Reshaping a nanobody against a Nocardioides regulator

The target is a BlaI/MecI/CopY family transcriptional regulator from Nocardioides.

Target sequence: MRQFGDLEAVVMDHLWSTGEPLTVRDVLERIDRDPPLAYTTVLTVMDNLHRKGFLTRKKTGRAFAYQPTKDRSAHTAELMHELLSGSGDSSVTLLRFLDQMSPAEVKRLKRALGD

Starting nanobody, numbered sequentially along its chain: QVQLQESGGGLVQAGGSLRLSCAASRSLDSIDLINWYRQPPGMQRELVATIYDSGDTYYADSVKGRFTISRDRARNTVYLQMNSLKPEDTGVYYCNAAIVDEEDGGRDEYWGQGTQVTVSS

Predicted structure:
Amino acid sequence: MRQFGDLEAVVMDHLWSTGEPLTVRDVLERIDRDPPLAYTTVLTVMDNLHRKGFLTRKKTGRAFAYQPTKDRSAHTAELMHELLSGSGDSSVTLLRFLDQMSPAEVKRLKRALGD
Amino acid sequence: QVQLQESGGGLVQAGGSLRLSCAASRSLDSIDLINWYRQPPGMQRELVATIYDSGDTYYADSVKGRFTISRDRARNTVYLQMNSLKPEDTGVYYCNAAIVDEEDGGRDEYWGQGTQVTVSS
Repeated sequence: MRQFGDLEAVVMDHLWSTGEPLTVRDVLERIDRDPPLAYTTVLTVMDNLHRKGFLTRKKTGRAFAYQPTKDRSAHTAELMHELLSGSGDSSVTLLRFLDQMSPAEVKRLKRALGD
Repeated sequence: QVQLQESGGGLVQAGGSLRLSCAASRSLDSIDLINWYRQPPGMQRELVATIYDSGDTYYADSVKGRFTISRDRARNTVYLQMNSLKPEDTGVYYCNAAIVDEEDGGRDEYWGQGTQVTVSS
């Protein structure tokens, strides 16, 4: 199962929420920790996320700026698809998920699907 | 400045193993990450493995499960253990060290001279 570690998830959350490419320093300054994280800790995480294909990067001045390869909803949909593929009967599992949706959620889904 | 010296290359039959060494002229504590690259004949240099100061590692998909990067801080040396070698692993292997300028995000890189690895079928 392709899930993020704790710090990887924090970094991805900041990058998805910001909506623009960020440098390692940009991400470090957004993470509120006491004591603060080391620069090289955030560098390692962002480099590894890039090498795993979760981030793209482009040089801006001397630094790289990173952004997600996929938006948050696309990433979440991929994880949901993986969970369904790992279930014994994906159709039954999907129907049980849909049964748990609120009427408001069902209405929004029907509108998004165009009928 | 960082000087890097690779060793351990040679000729080996497919399925064999080699261990490459990269000796650094300064403490590994002062280096933010160390990479192994390789340059296959007639091709561009490609990243093989990375070890960060934290101990976290990265491996290219083509070598994952067969190669292991490690370090010995006391000897200022980084190793690449290469198992189950294939003819496709043939090339010049380079050690690369990077020191990151935390103010501007720039990376100063230093390269060794390379060591030849030849895997015969």

All structures and binding effects described here are computed predictions, not measurements.

Assume Tyr52Leu and Glu102Arg are introduced into the binder. Is binding predicted to drop?

Result: No, it is predicted to rise, and this variant becomes the current lead. In CDR2, Tyr52 lies against target Thr44 and Asp47, while the smaller leucine meets target Thr40. Binder Asp53 gains a hydrogen bond to that threonine, and binder Tyr58 shifts from target Arg51 to Thr44, which binder Asp56 leaves. In CDR3, Arg102 keeps the glutamate's contact with target Tyr39 and backbone hydrogen bond to target Arg25. CDR2 may fit better, but either substitution could be responsible.

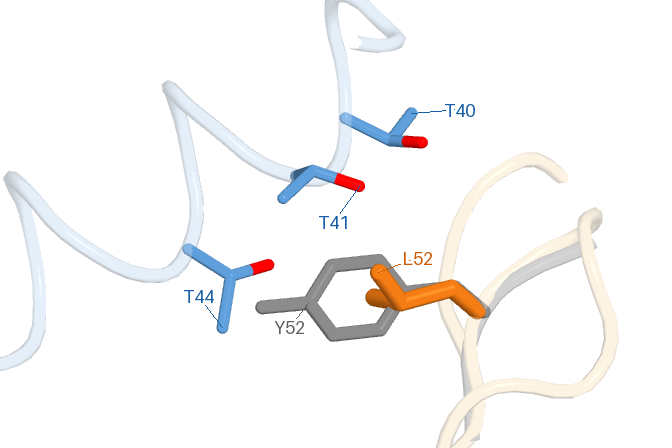
Tyr52Leu near target Thr40 and Thr44, with the old binder overlaid on the new pose (old side chain gray, new orange, target blue). Throughout, dashed lines are the polar contacts of just the one model drawn; the text follows the consensus of the predictions, so the two can differ.

Does the Leu33Asp and Tyr58Phe variant outperform the current lead?

Result: No, it is predicted to underperform badly. Leu33 in CDR1 grazes target Thr40, Leu43 and Thr44, and binder Tyr58 rests on that same Thr44. The variant cannot be placed reliably, so any penalty for the added charge or missing hydroxyl is conjecture.

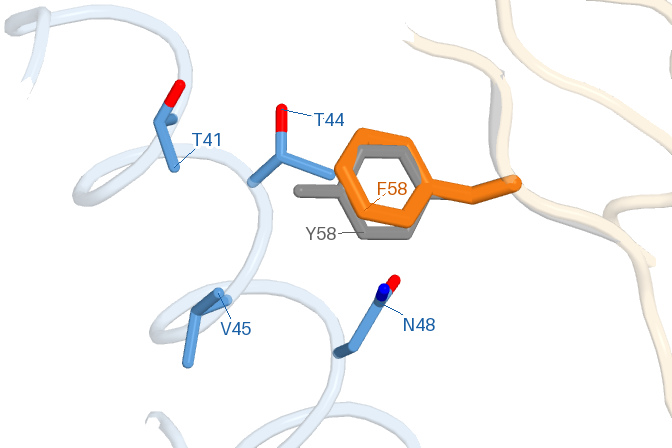
Tyr58Phe overlaid on the earlier pose, near target Thr44 and Asn48.

Should a variant with Gly105Asp and Arg107Ser bind worse than the current lead?

Result: Yes, predicted binding is far worse, with no dependable pose. Gly105 only brushes the target, but Arg107 forms a salt bridge with target Asp47, hydrogen bonds to target Tyr66 and leans on target Leu43. Serine is uncharged and probably too short to do the same.

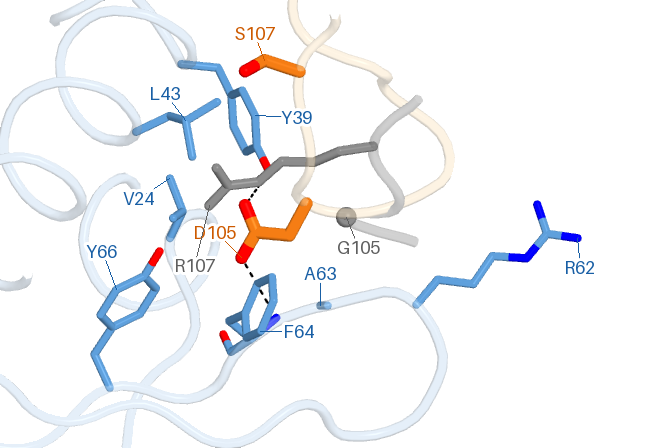
Gly105Asp and Arg107Ser with target Tyr39, Leu43, Arg62 and Tyr66.

Suppose Gly105Asp is paired with Asp53Ala. Is binding predicted to fall?

Result: Yes, it is predicted to fall. Ala53 cannot keep the hydrogen bond to target Thr40. Asp105 gains hydrogen bonds to target Thr23, Tyr39 and the Arg25 backbone. Target Arg25 also gains a salt bridge with binder Glu103 but loses its bond to binder Arg102, and binder Asp104 stops packing against target Arg62. New polar contacts need not add up to a better interface.

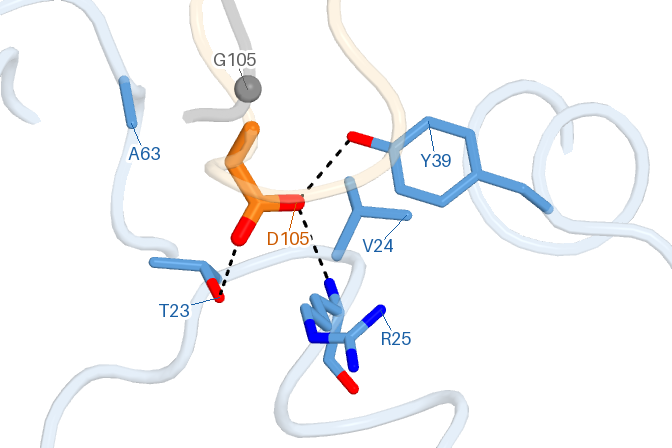
Gly105Asp among target Thr23, Arg25 and Tyr39.

Does combining Leu33Phe with Gly106Arg beat the current lead?

Result: No, it falls far behind in predicted binding. Leu33 lightly touches the target helix around Leu43, and Gly106 skims target Arg62. Added bulk or repulsion between arginines could be to blame, but there is no trustworthy pose to check.

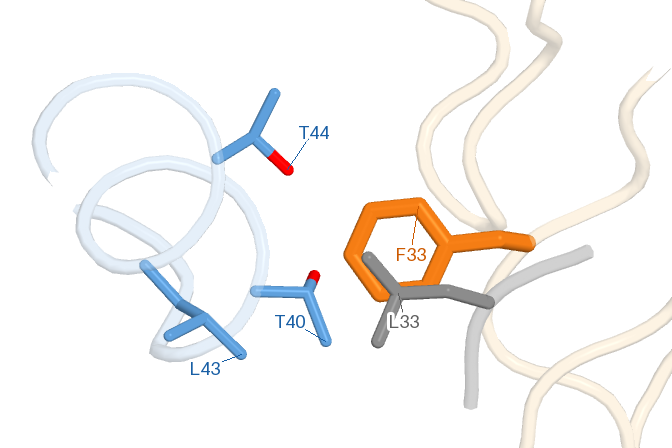
Leu33Phe beside target Thr40, Leu43 and Thr44.

Should we expect weaker binding from Gly106Gln with Arg107Gly?

Result: Yes, it is expected to be much weaker, and no clear pose emerges. Glutamine adds bulk near target Arg62, while glycine at 107 leaves no side chain to reach target Asp47 or Tyr66 and may loosen the loop.

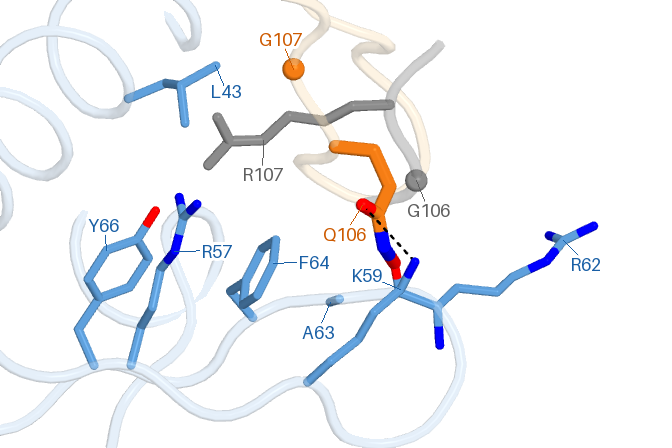
Gly106Gln and Arg107Gly with target Leu43, Arg62 and Tyr66.

Assume the binder takes Tyr58Trp and Val100Asn. Does predicted binding drop?

Result: Yes, it is predicted to drop sharply. In the lead, Tyr58 sits against target Thr44 and Val100 against target Tyr39. The new contacts are uncertain, but tryptophan may crowd the helix, and polar asparagine may suit an aromatic neighbour less than valine does.

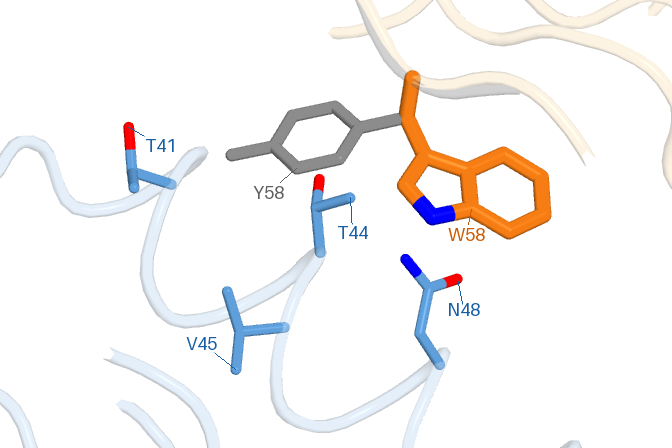
Tyr58Trp overlaid on the earlier pose, near target Thr44 and Val45.

Does the Asp53Gly and Asp56Phe variant outperform the current lead?

Result: No, its predicted binding is far poorer. It removes the side chain bonded to target Thr40 and puts a large ring where Asp56 just reaches target Thr41. Without a credible pose, the contacts cannot settle the cause.

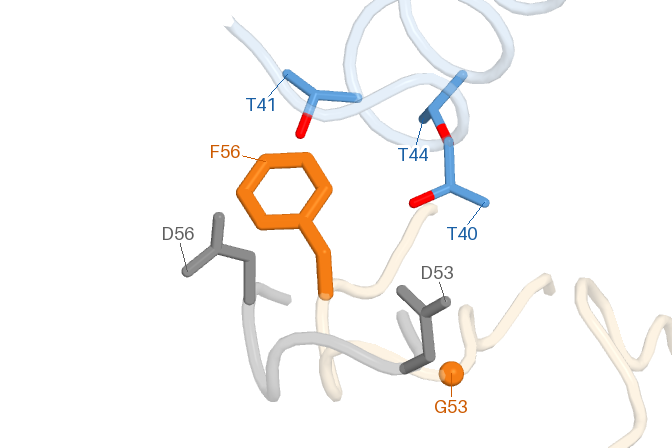
Asp53Gly and Asp56Phe with target Thr40, Thr41 and Thr44.

Should Val100Trp with Arg107Tyr bind less well than the current lead?

Result: Yes, far less well in the prediction, which finds no convincing placement. Tryptophan may be too large for valine's spot on target Tyr39, and tyrosine cannot reproduce arginine's charge pairing with target Asp47.

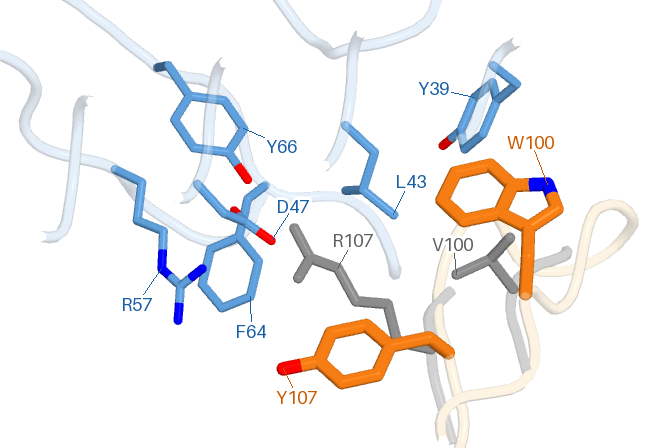
Val100Trp and Arg107Tyr overlaid on the earlier pose, near target Tyr39 and Asp47.

Suppose Leu33Ala and Asp53Gly go in together. Is binding predicted to weaken?

Result: Yes, it is predicted to weaken greatly. Both substitutions trim side chains that meet target Thr40, possibly leaving that part of the helix poorly covered, though the variant's position is unresolved.

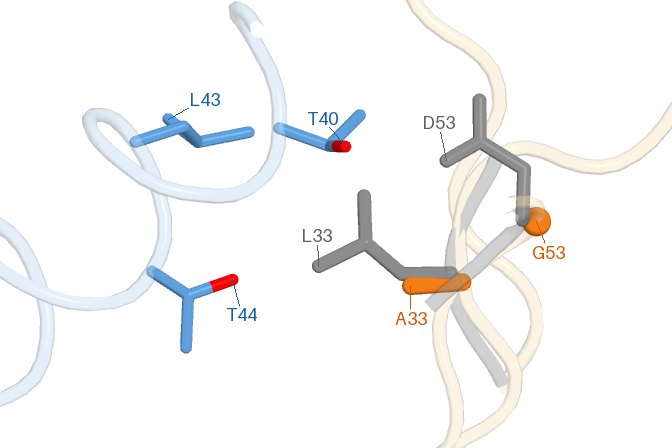
Leu33Ala and Asp53Gly overlaid on the earlier pose, near target Thr40 and Leu43.

Does Leu33Ile with Arg107Ala improve on the current lead?

Result: No, modelled binding is much worse, with no reliable pose. Isoleucine preserves leucine's size and greasiness, whereas alanine gives up the group that engages target Asp47 and Tyr66. The arginine is the likelier cause, although the pairing does not prove it.

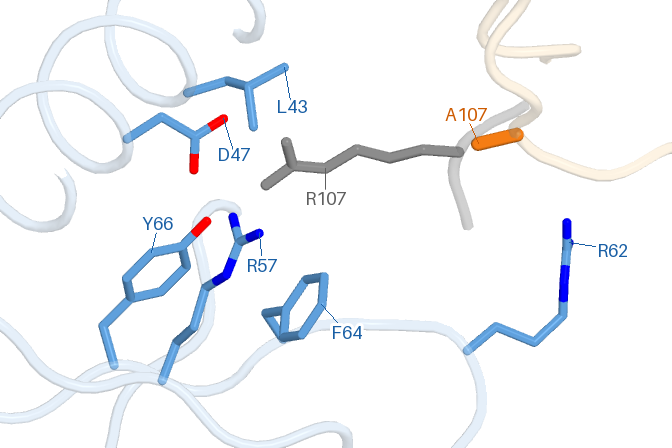
Arg107Ala overlaid on the earlier pose, near target Asp47 and Tyr66.

Should the Leu52Phe and Arg107Gln variant bind worse than the current lead?

Result: Yes, it is predicted to bind far worse. Phenylalanine enlarges the side chain resting on target Thr40. Glutamine can still donate hydrogen bonds but offers target Asp47 no positive charge. Where either ends up is unclear.

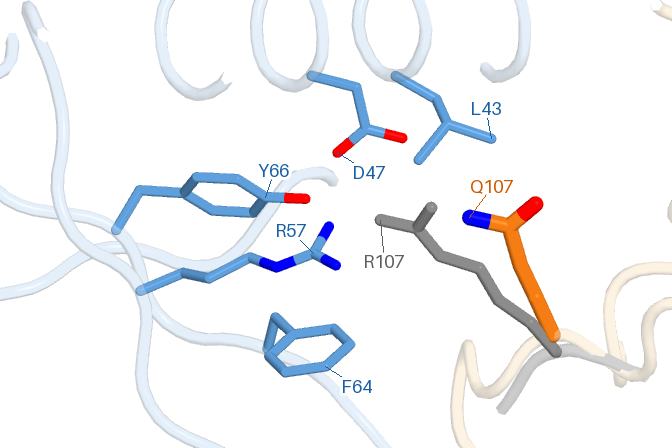
Arg107Gln overlaid on the earlier pose, near target Leu43, Asp47 and Tyr66.

Assume Val100Thr and Gly105Ala are introduced. Is binding predicted to decline?

Result: Yes, a steep decline is predicted, without a settled pose. Threonine keeps valine's shape but brings a hydroxyl to the contact with target Tyr39. Alanine may restrict the loop where glycine skirts target Tyr39, Arg62 and Ala63.

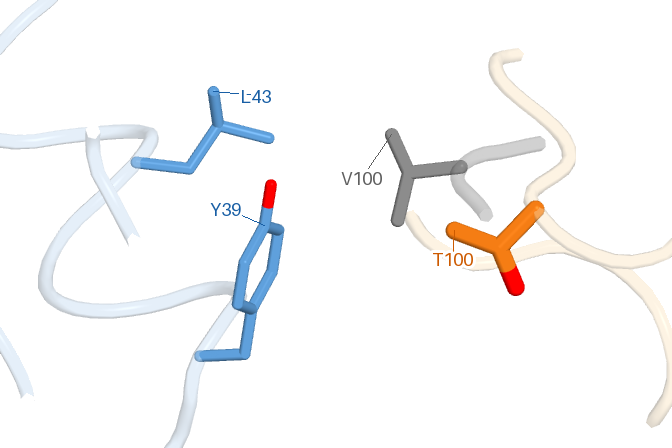
Val100Thr overlaid on the earlier pose, near target Tyr39 and Leu43.

Does the Arg102Val and Asp104Gln variant outdo the current lead?

Result: No, it is predicted to trail by a wide margin. Valine has less reach than arginine for covering target Tyr39, and neutral glutamine cannot keep Asp104's salt bridge with target Arg62. Either loss could explain why no firm pose appears.

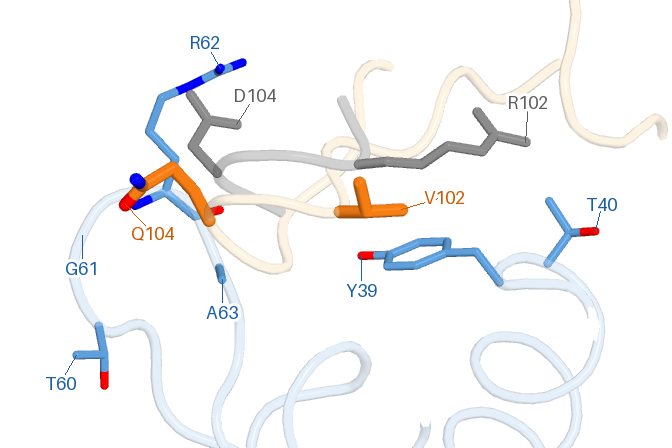
Arg102Val and Asp104Gln overlaid on the earlier pose, near target Tyr39 and Arg62.

Should we expect poorer binding from Leu33Asp with Asp101Ile?

Result: Yes, computed binding is far poorer, and the geometry is uncertain. Isoleucine removes the salt bridge that Asp101 makes with target Arg62 in the lead, while aspartate at 33 would bring a charge close to the target's hydrophobic Leu43.

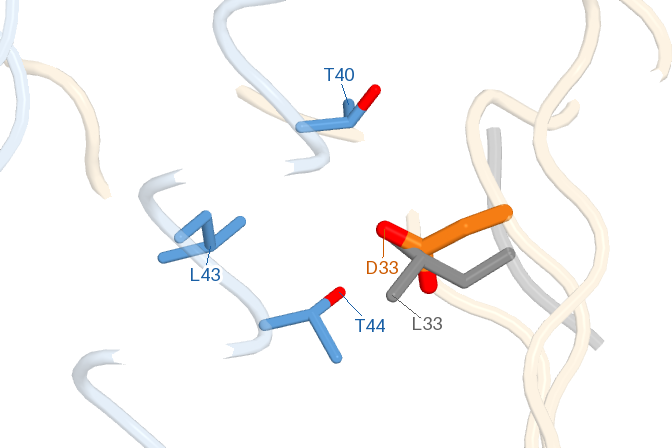
Leu33Asp beside target Thr40, Leu43 and Thr44.

Suppose the binder receives Asp53Arg and Ala98Met. Is binding predicted to drop?

Result: No, it is predicted to rise, making this the current lead. Arg53 gives up the hydrogen bond to target Thr40 and finds no lasting partner, so that bond appears dispensable. Met98 just reaches target Leu43, where alanine had no stable contact, and binder Arg107 gains packing against target Phe64. Snugger CDR3 packing may help, but these small changes neither fully explain the gain nor single out one substitution.

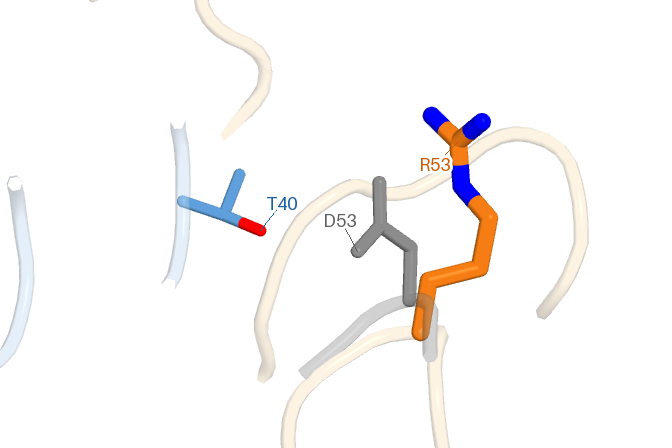
Asp53Arg near target Thr40.

The best design overall carries Tyr52Leu, Asp53Arg, Ala98Met and Glu102Arg. It is predicted to bind far better than the starting nanobody, with moderate confidence in the modelled interface.

Final sequence: QVQLQESGGGLVQAGGSLRLSCAASRSLDSIDLINWYRQPPGMQRELVATILRSGDTYYADSVKGRFTISRDRARNTVYLQMNSLKPEDTGVYYCNAMIVDREDGGRDEYWGQGTQVTVSS

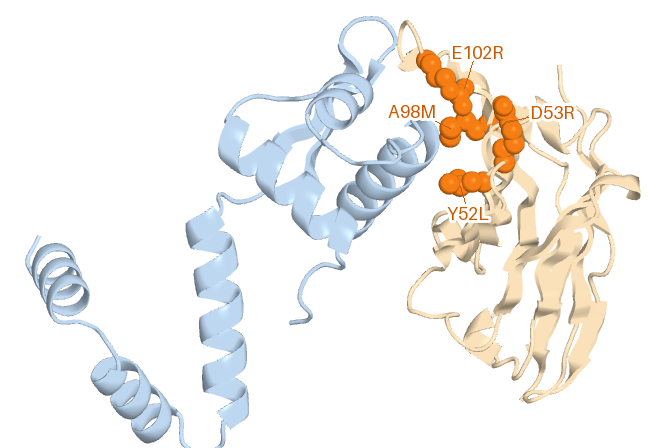
The final complex, with the target pale blue, the binder pale orange and the side chains that differ from the start as orange spheres.

For this target, the predictions favor a CDR3 with well-placed charges: arginine at 107 to pair with target Asp47 and contact target Leu43, Phe64 and Tyr66, and aspartate at 104, perhaps also 101, facing target Arg62. Target Tyr39 is best served by a compact hydrophobic valine at binder position 100 and a long side chain at 102, where a backbone hydrogen bond also engages target Arg25. Along the helix, binder Asp32, Tyr58 and framework Leu47 cover target Thr40, Thr44 and Arg51, respectively. The favored combination also has leucine at 52, arginine at 53 and methionine at 98.

The predictions argue against replacing binder Arg107, Val100, Tyr58 or even the lightly touching Leu33, and against adding side chains at Gly105 or Gly106. Every variant that does so fares worse, although the substitutions all come in pairs, so each position's share remains an inference.